The target was a DUF4783 domain-containing protein from Cytophagia, possibly a single domain of it. The site was a mostly helical surface of charged and nonpolar residues, with a few more contributed by strands.

Target sequence: MKTYLKYTVLVLTLFLSLSAFAQKKEDDNVIIVKVEESLKASSSKELIKYLHSKVEIKLDGERKEYSSNQAEIMLKQFFQQYPSTGFEFNHDGTSTAGGIIYAIGTYASSSGNHRVVIRAKKFSNVFKVYRLEFTKER

Starting binder, a nanobody (VHH): ELQLVESGGGLVQAGGSLTVSCAASGRTSSISVMGWSRQAPGKERELVAVISFTGRTRYADTVKGRFTISRDNAKNTLYLQMNSLKPEDTAMYYCAATLGFSTSFTYWGQGTQVTVSG

Structure prediction before any mutation:
């Protein structure tokens, strides 16, 4: 009885670990795609759904921490000034220790392009962007 | 409830091509992201590709340039075109979907086997 329980617990623990690890990698790609869609649409309302409640944002200036409400207002103004003509992330990866997703892309607009950098991680088991930077390109 | 059913798997020689499909049925109107994952015997399941409702795609490095994900939103069908297949691509291929604003793949198919010999 104890031997069967040990093997059962071992097999179940291994299976749960493998499933959780694979799901994490797949979910990493979901957050990236959702942020891509929000940026391409120039939708502050959609984008803030994926931002942490204390998000660091740089919009061609100093990086500062904002609440979700403050972030929506600032992002709405930015998107009104720079309506998107296209967006996709060109590079992405995870930190060496895992858990932090970074992605880099170009936000194209007829009013000028910006390089976008995001960083995301899990907060209470849900991926959120905690750093979002826009830097004007030439 | 949303159901996902894969088809099109089979045996193919190295260097060959194959397309697998995933038919979505039931609660399909809120599907936002779909994707393919695969699992070879004794290995972890790994992401292959994802596609958003508007056609934004991402690929695993191991398949970039060889595989193409696409979706037909009118038919609620997801496709994976696999070219230049290698024995290392041998795996069970699973379709997955997210609904609404979820950031997790919560709906999965039963899988279709792809075997590359050679």
């Amino acid at each position: 009885m104890k031997t069967y329980l040990k093997y059962t617990v071992l097999v179940l623990t291994l299976f749960l670990s493998l499933s959780a690890f694979a799901q994490k990698k797949e979910d990493d790609n979901v957050i990236i795609v959702k942020v891509e869609e929000s940026l391409k649409a120039s939708s502050s309302k959609e984008l803030i759904k994926y931002l942490h409640s204390k998000v660091e944002i740089k919009l061609d200036g100093e990086r500062k921490e904002y609440s979700s409400n403050q972030a929506e207002i600032m992002l709405k103004q930015f998107f009104q000034q720079y309506p998107s003509t296209g967006f996709e992330f060109n590079h992405d990866g995870t930190s060496t220790a895992g858990g932090i997703i970074y992605a880099i892309g170009t936000y194209a607009s007829s009013s000028g392009n910006h390089r976008v950098v995001i960083r995301a991680k899990k907060f209470s088991n849900v991926f959120k962007v905690y750093r979002l930077e826009f830097t004007k390109e030439r | 409830e949303l159901q996902l059913v894969e088809s099109g798997g089979g045996l193919v020689q190295a260097g060959g091509s194959l397309t697998v499909s995933c038919a979505a049925s039931g609660r399909t109107s809120s599907i936002s992201v779909m994707g393919w994952s695969r699992q070879a015997p004794g290995k972890e399941r790994e992401l292959v590709a994802v596609i958003s409702f508007t056609g934004r795609t991402r690929y695993a490095d191991t398949v970039k340039g060889r595989f193409t994900i696409s979706r037909d939103n009118a038919k609620n069908t997801l496709y994976l075109q696999m070219n230049s297949l290698k024995p290392e691509d041998t795996a069970m291929y699973y379709c997955a979907a997210t609904l609404g604003f979820s950031t997790s793949f919560t709906y999965w198919g039963q899988g279709t086997q792809v075997t590359v010999s050679g």

All complexes were computer models, and the outcomes drawn from them were predicted rather than measured. Nanobody residues were numbered sequentially, without an antibody scheme. Each mutant was made from, and compared with, the best design so far, called the baseline.

S102Y changed a CDR3 serine that only grazed the target's Val30 and Lys34. Predicted binding was about the same, and the serine stayed. Tyrosine made equally faint contact, so its ring probably found little to rest on.

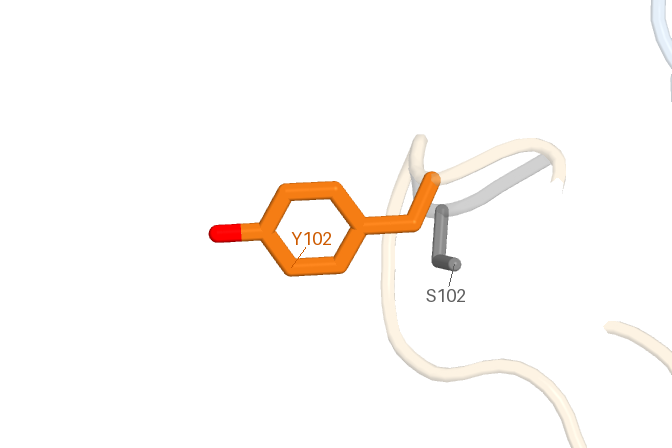
S102Y, with the old side chain gray and the new one orange; target residues, blue in these close-ups, were too distant to draw here. Here and below, any dashes link polar atoms that lie close in one sampled model; the text goes by what most predictions agree on, which may be fewer bonds.

S104T added a methyl group to a CDR3 serine that hydrogen-bonded to the target's Asp27. The mutant was neither a better nor a poorer predicted binder and was set aside. Threonine lay against Asp27 without the hydrogen bond, perhaps an even trade.

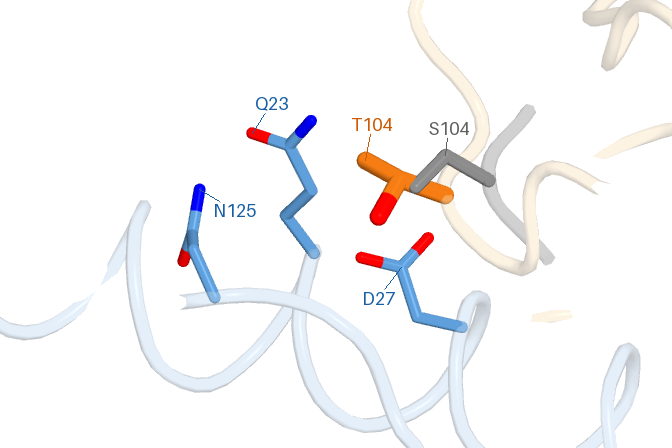
S104T beside target Gln23, Asp27 and Asn125.

T98V replaced a CDR3 threonine resting on the target's Val30. This gave a better predicted binder, which became the baseline. Valine kept the contact, and elsewhere binder Arg56 gained a salt bridge to target Glu36 while a few packing contacts lapsed. Exchanging a hydroxyl for a methyl likely suited the nonpolar Val30.

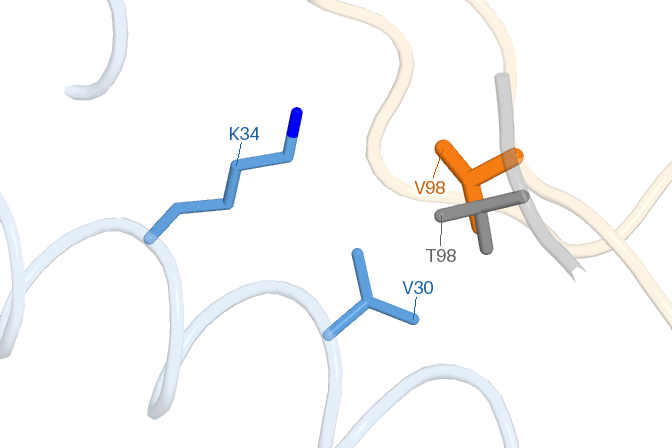
T98V with target Val30 and Lys34.

R56F and R58G together removed two CDR2 arginines. Arg56 had touched target Glu88 and paired with Glu36, while Arg58 had hydrogen-bonded to target Asn29, lain across Ile32 and Val33, and formed a salt bridge with Asp92. The mutant was a far poorer predicted binder and was dropped. It could not be placed reliably on the target, so no new contacts could be read, and neither change could be blamed alone.

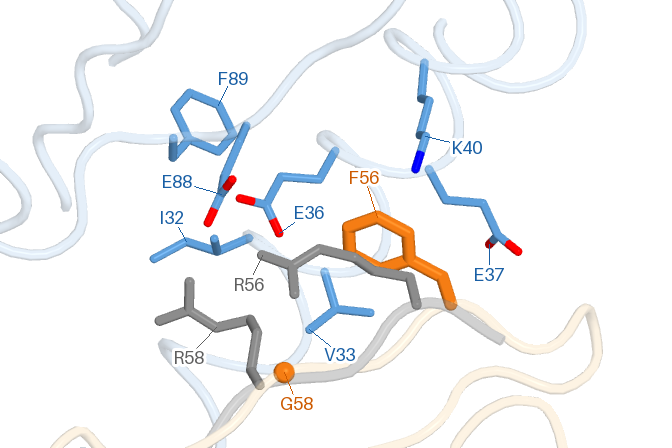
R56F and R58G with target Ile32, Val33, Glu36, Glu37, Lys40, Glu88 and Phe89.

T106D put a negative charge at a CDR3 position with no consistent target contact. The result was a better predicted binder, and the change was kept. Asp106 just reached target Lys24, which also gained a hydrogen bond from binder Ser104. Attraction to the lysine may have helped, although no salt bridge formed.

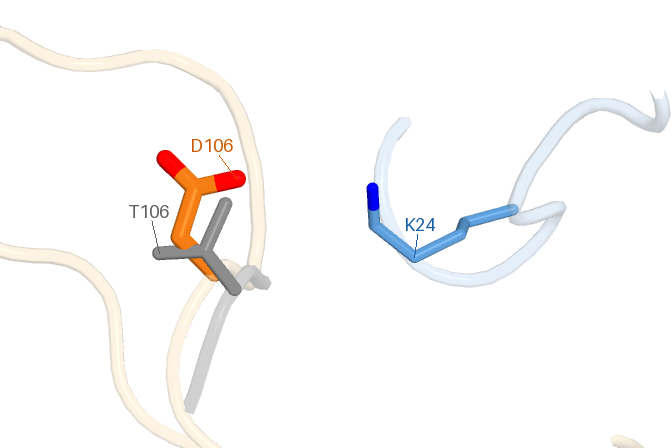
T106D near target Lys24.

R56S and T103N came as a pair. In CDR2, Arg56 had met target Glu36 and Glu88; in CDR3, Thr103 had leaned on target Tyr50 and hydrogen-bonded to the backbone of Phe127. A poorer predicted binder resulted, and the baseline stood. Ser56 hydrogen-bonded to target Lys40, whereas Asn103 merely skimmed the surface. The lost salt bridge, the looser CDR3 contact or both could have been responsible.

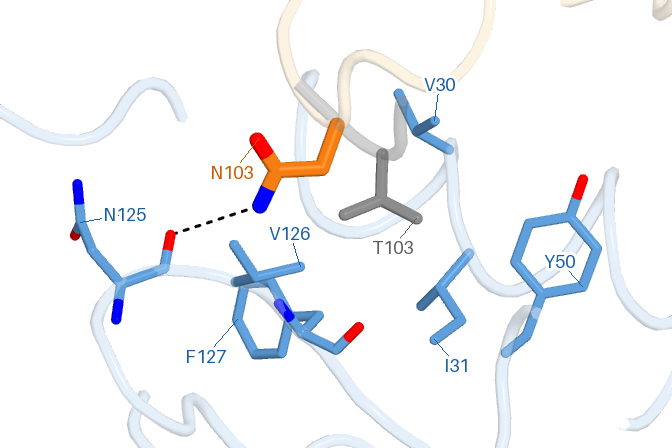
T103N among target Val30, Ile31, Tyr50, Asn125, Val126 and Phe127.

G100W replaced a CDR3 glycine whose backbone hydrogen-bonded to the target's Lys34. This mutant was a much poorer predicted binder and was discarded. The bond survived and the loop gained other polar contacts, but binder Phe101 came away from target Lys49. The loop may have needed glycine's small size or backbone freedom.

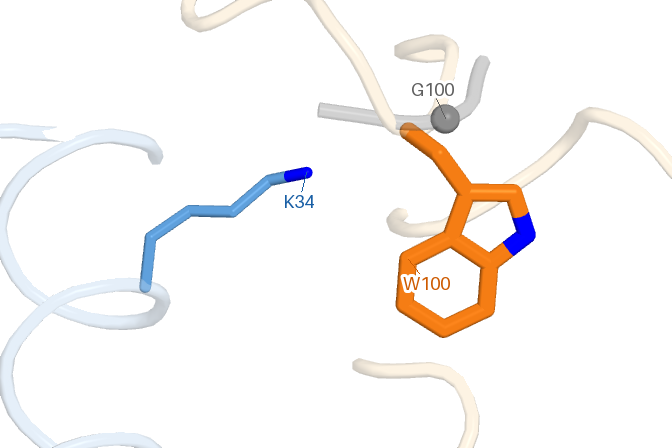
G100W beside target Lys34.

F105L shrank a CDR3 residue that lay against target Glu26 and Val30 and bonded through its backbone to Asp27. It made a poorer predicted binder, so phenylalanine stayed. Leucine retained those partners, but binder Ser37, Val50 and Arg56 each lost some packing. The larger ring may have helped to seat the wider interface.

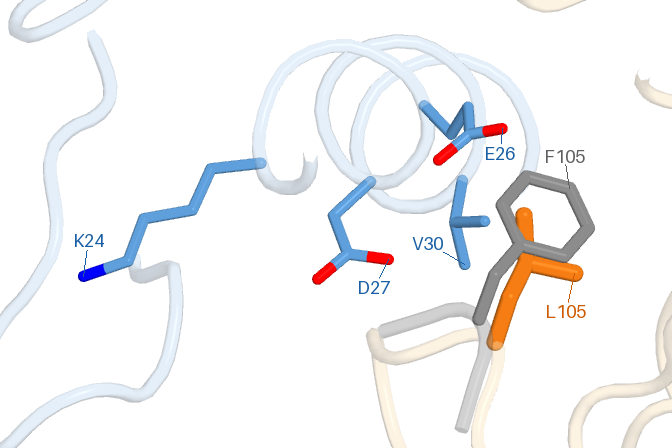
F105L with target Lys24, Glu26, Asp27 and Val30.

V50H exchanged a CDR2 valine in contact with the target's Asn29. The mutant, a far poorer predicted binder, was not kept. Modelling gave no dependable arrangement of the complex, so contacts could not explain the result. Possibly the larger, more polar ring did not fit.

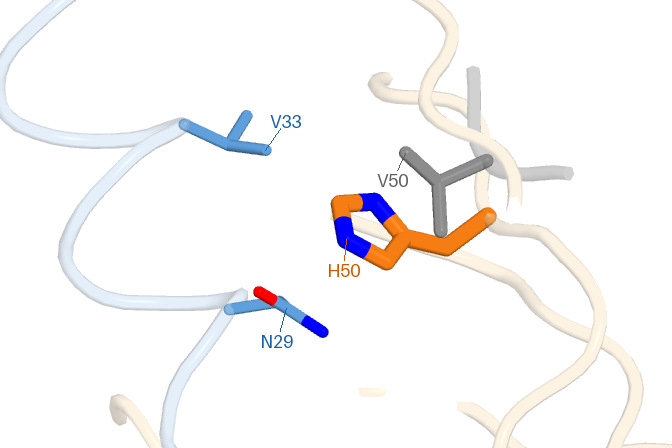
V50H near target Asn29 and Val33.

R56I altered only the CDR2 arginine that paired with target Glu36 and touched Glu88. It produced a better predicted binder and a new baseline. Isoleucine settled against target Val33, Glu36 and Glu37. Covering the valine and the carbon portions of the glutamates was apparently worth more than the salt bridge.

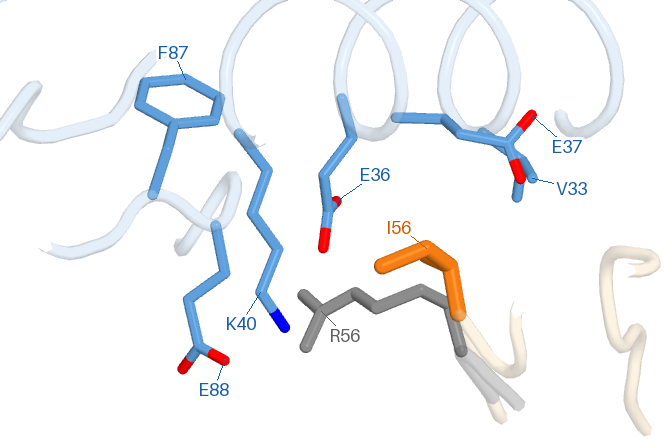
R56I with target Val33, Glu36, Glu37, Lys40, Phe87 and Glu88.

S52E and S104N replaced two hydrogen-bonding serines: Ser52 in CDR2 had engaged target Glu37, and Ser104 in CDR3 target Lys24 and Asp27. The pair yielded a much poorer predicted binder and was abandoned. Glu52 brought its negative charge close to Glu37, which also lost its hydrogen bond from binder Thr54. Asn104 still touched Asp27 but bonded instead to the backbone of target Asn125. Charge repulsion was a plausible cause, though the two changes were not tested separately.

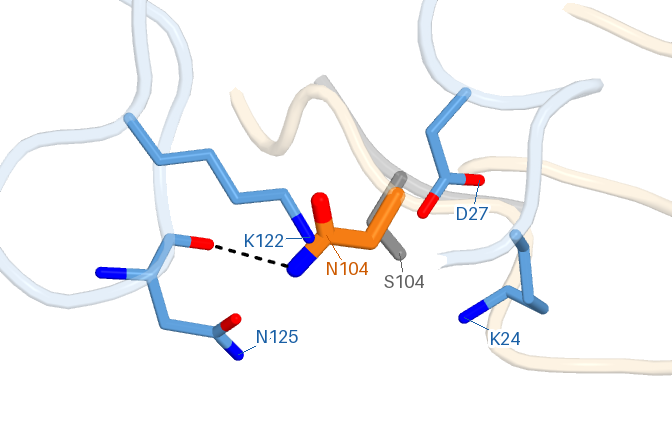
S104N with target Lys24, Asp27, Lys122 and Asn125.

V33I and F101D were made together. The binder's Val33, in CDR1, had only brushed target Val30, Val33 and Lys34, and its Phe101, in CDR3, had rested on target Lys49. This was a better predicted binder, and both changes were carried forward. Ile33 packed against all three of its neighbours, and Asp101 formed a salt bridge with Lys49 despite the like charge of nearby target Glu46. Fuller packing, the new ion pair or both may have contributed.

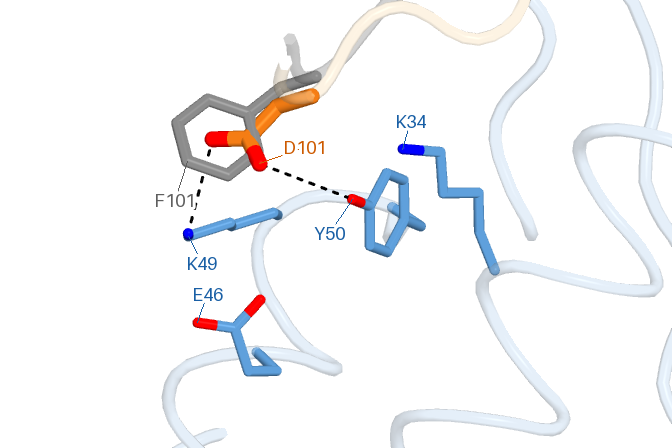
F101D with target Lys34, Glu46, Lys49 and Tyr50.

V98D introduced an acid where the CDR3 valine touched the target's Val30. The mutant was a far poorer predicted binder, and valine was retained. Asp98 paired with target Lys34 but left Val30, and binder Ser104 lost its hydrogen bond to target Asp27. The order of valine, then threonine, then aspartate suggested that polarity was costly here, even with a salt bridge on offer.

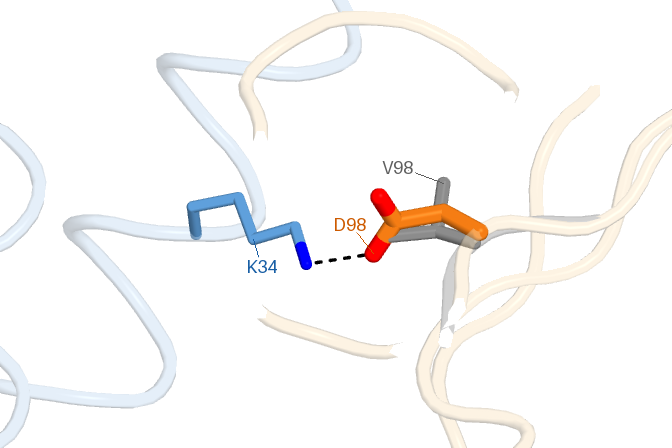
V98D near target Lys34, with the old binder laid onto the new pose.

I56V trimmed one carbon from the CDR2 isoleucine lying on target Val33, Glu36 and Glu37. It was a comparable predicted binder, and the baseline did not change. Valine reached the same residues, so the extra carbon seemed dispensable.

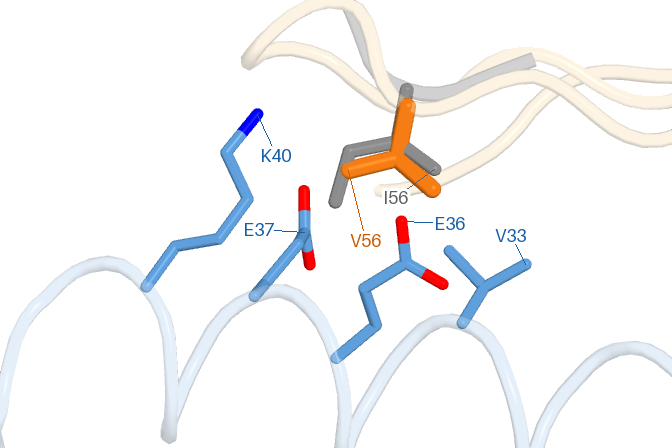
I56V with target Val33, Glu36, Glu37 and Lys40.

R58N shortened the CDR2 arginine that spanned target Asn29, Ile32, Val33 and Asp92. The outcome was a much poorer predicted binder, and arginine stayed. Asparagine preserved only the hydrogen bond to Asn29, presumably lacking the length for the packing and the charge for the salt bridge.

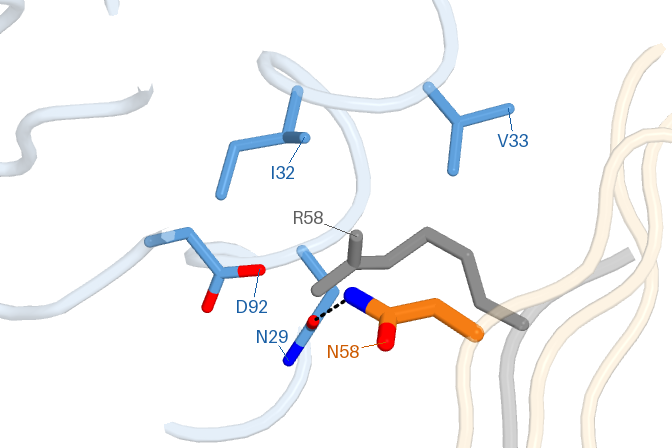
R58N with target Asn29, Ile32, Val33 and Asp92.

The best design overall carried V33I, R56I, T98V, F101D and T106D. It was a far better predicted binder than the start, and its interface was modelled with confidence.

Final sequence: ELQLVESGGGLVQAGGSLTVSCAASGRTSSISIMGWSRQAPGKERELVAVISFTGITRYADTVKGRFTISRDNAKNTLYLQMNSLKPEDTAMYYCAAVLGDSTSFDYWGQGTQVTVSG

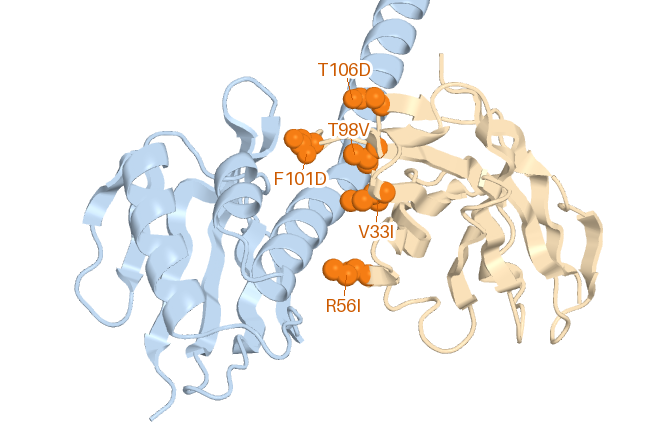
The final complex, with the target pale blue, the binder pale orange and the side chains that differed from the start as orange spheres.

Overall, the predictions favored nonpolar cover for the target helix around Val30 and Val33. On the binder, that meant valine at 98, phenylalanine at 105 and isoleucine or valine at 56. Isoleucine at 33 was favored too, though tested only together with aspartate at 101, opposite target Lys49.

Around this patch, the models favored complementary polar groups: the long binder Arg58 reaching target Asp92, an acid at binder 106 near target Lys24, and small hydroxyl side chains at binder 52 and 54 for target Glu37 and at binder 104 for target Asp27. The framework's Ser37, Arg45, Leu47 and Trp108 surrounded target Glu26 but were never varied. Changes to avoid in the binder, as judged by predicted binding, were aspartate at 98, tryptophan for Gly100, histidine for Val50, leucine for Phe105, shortening of Arg58 and, less certainly, an acid at 52.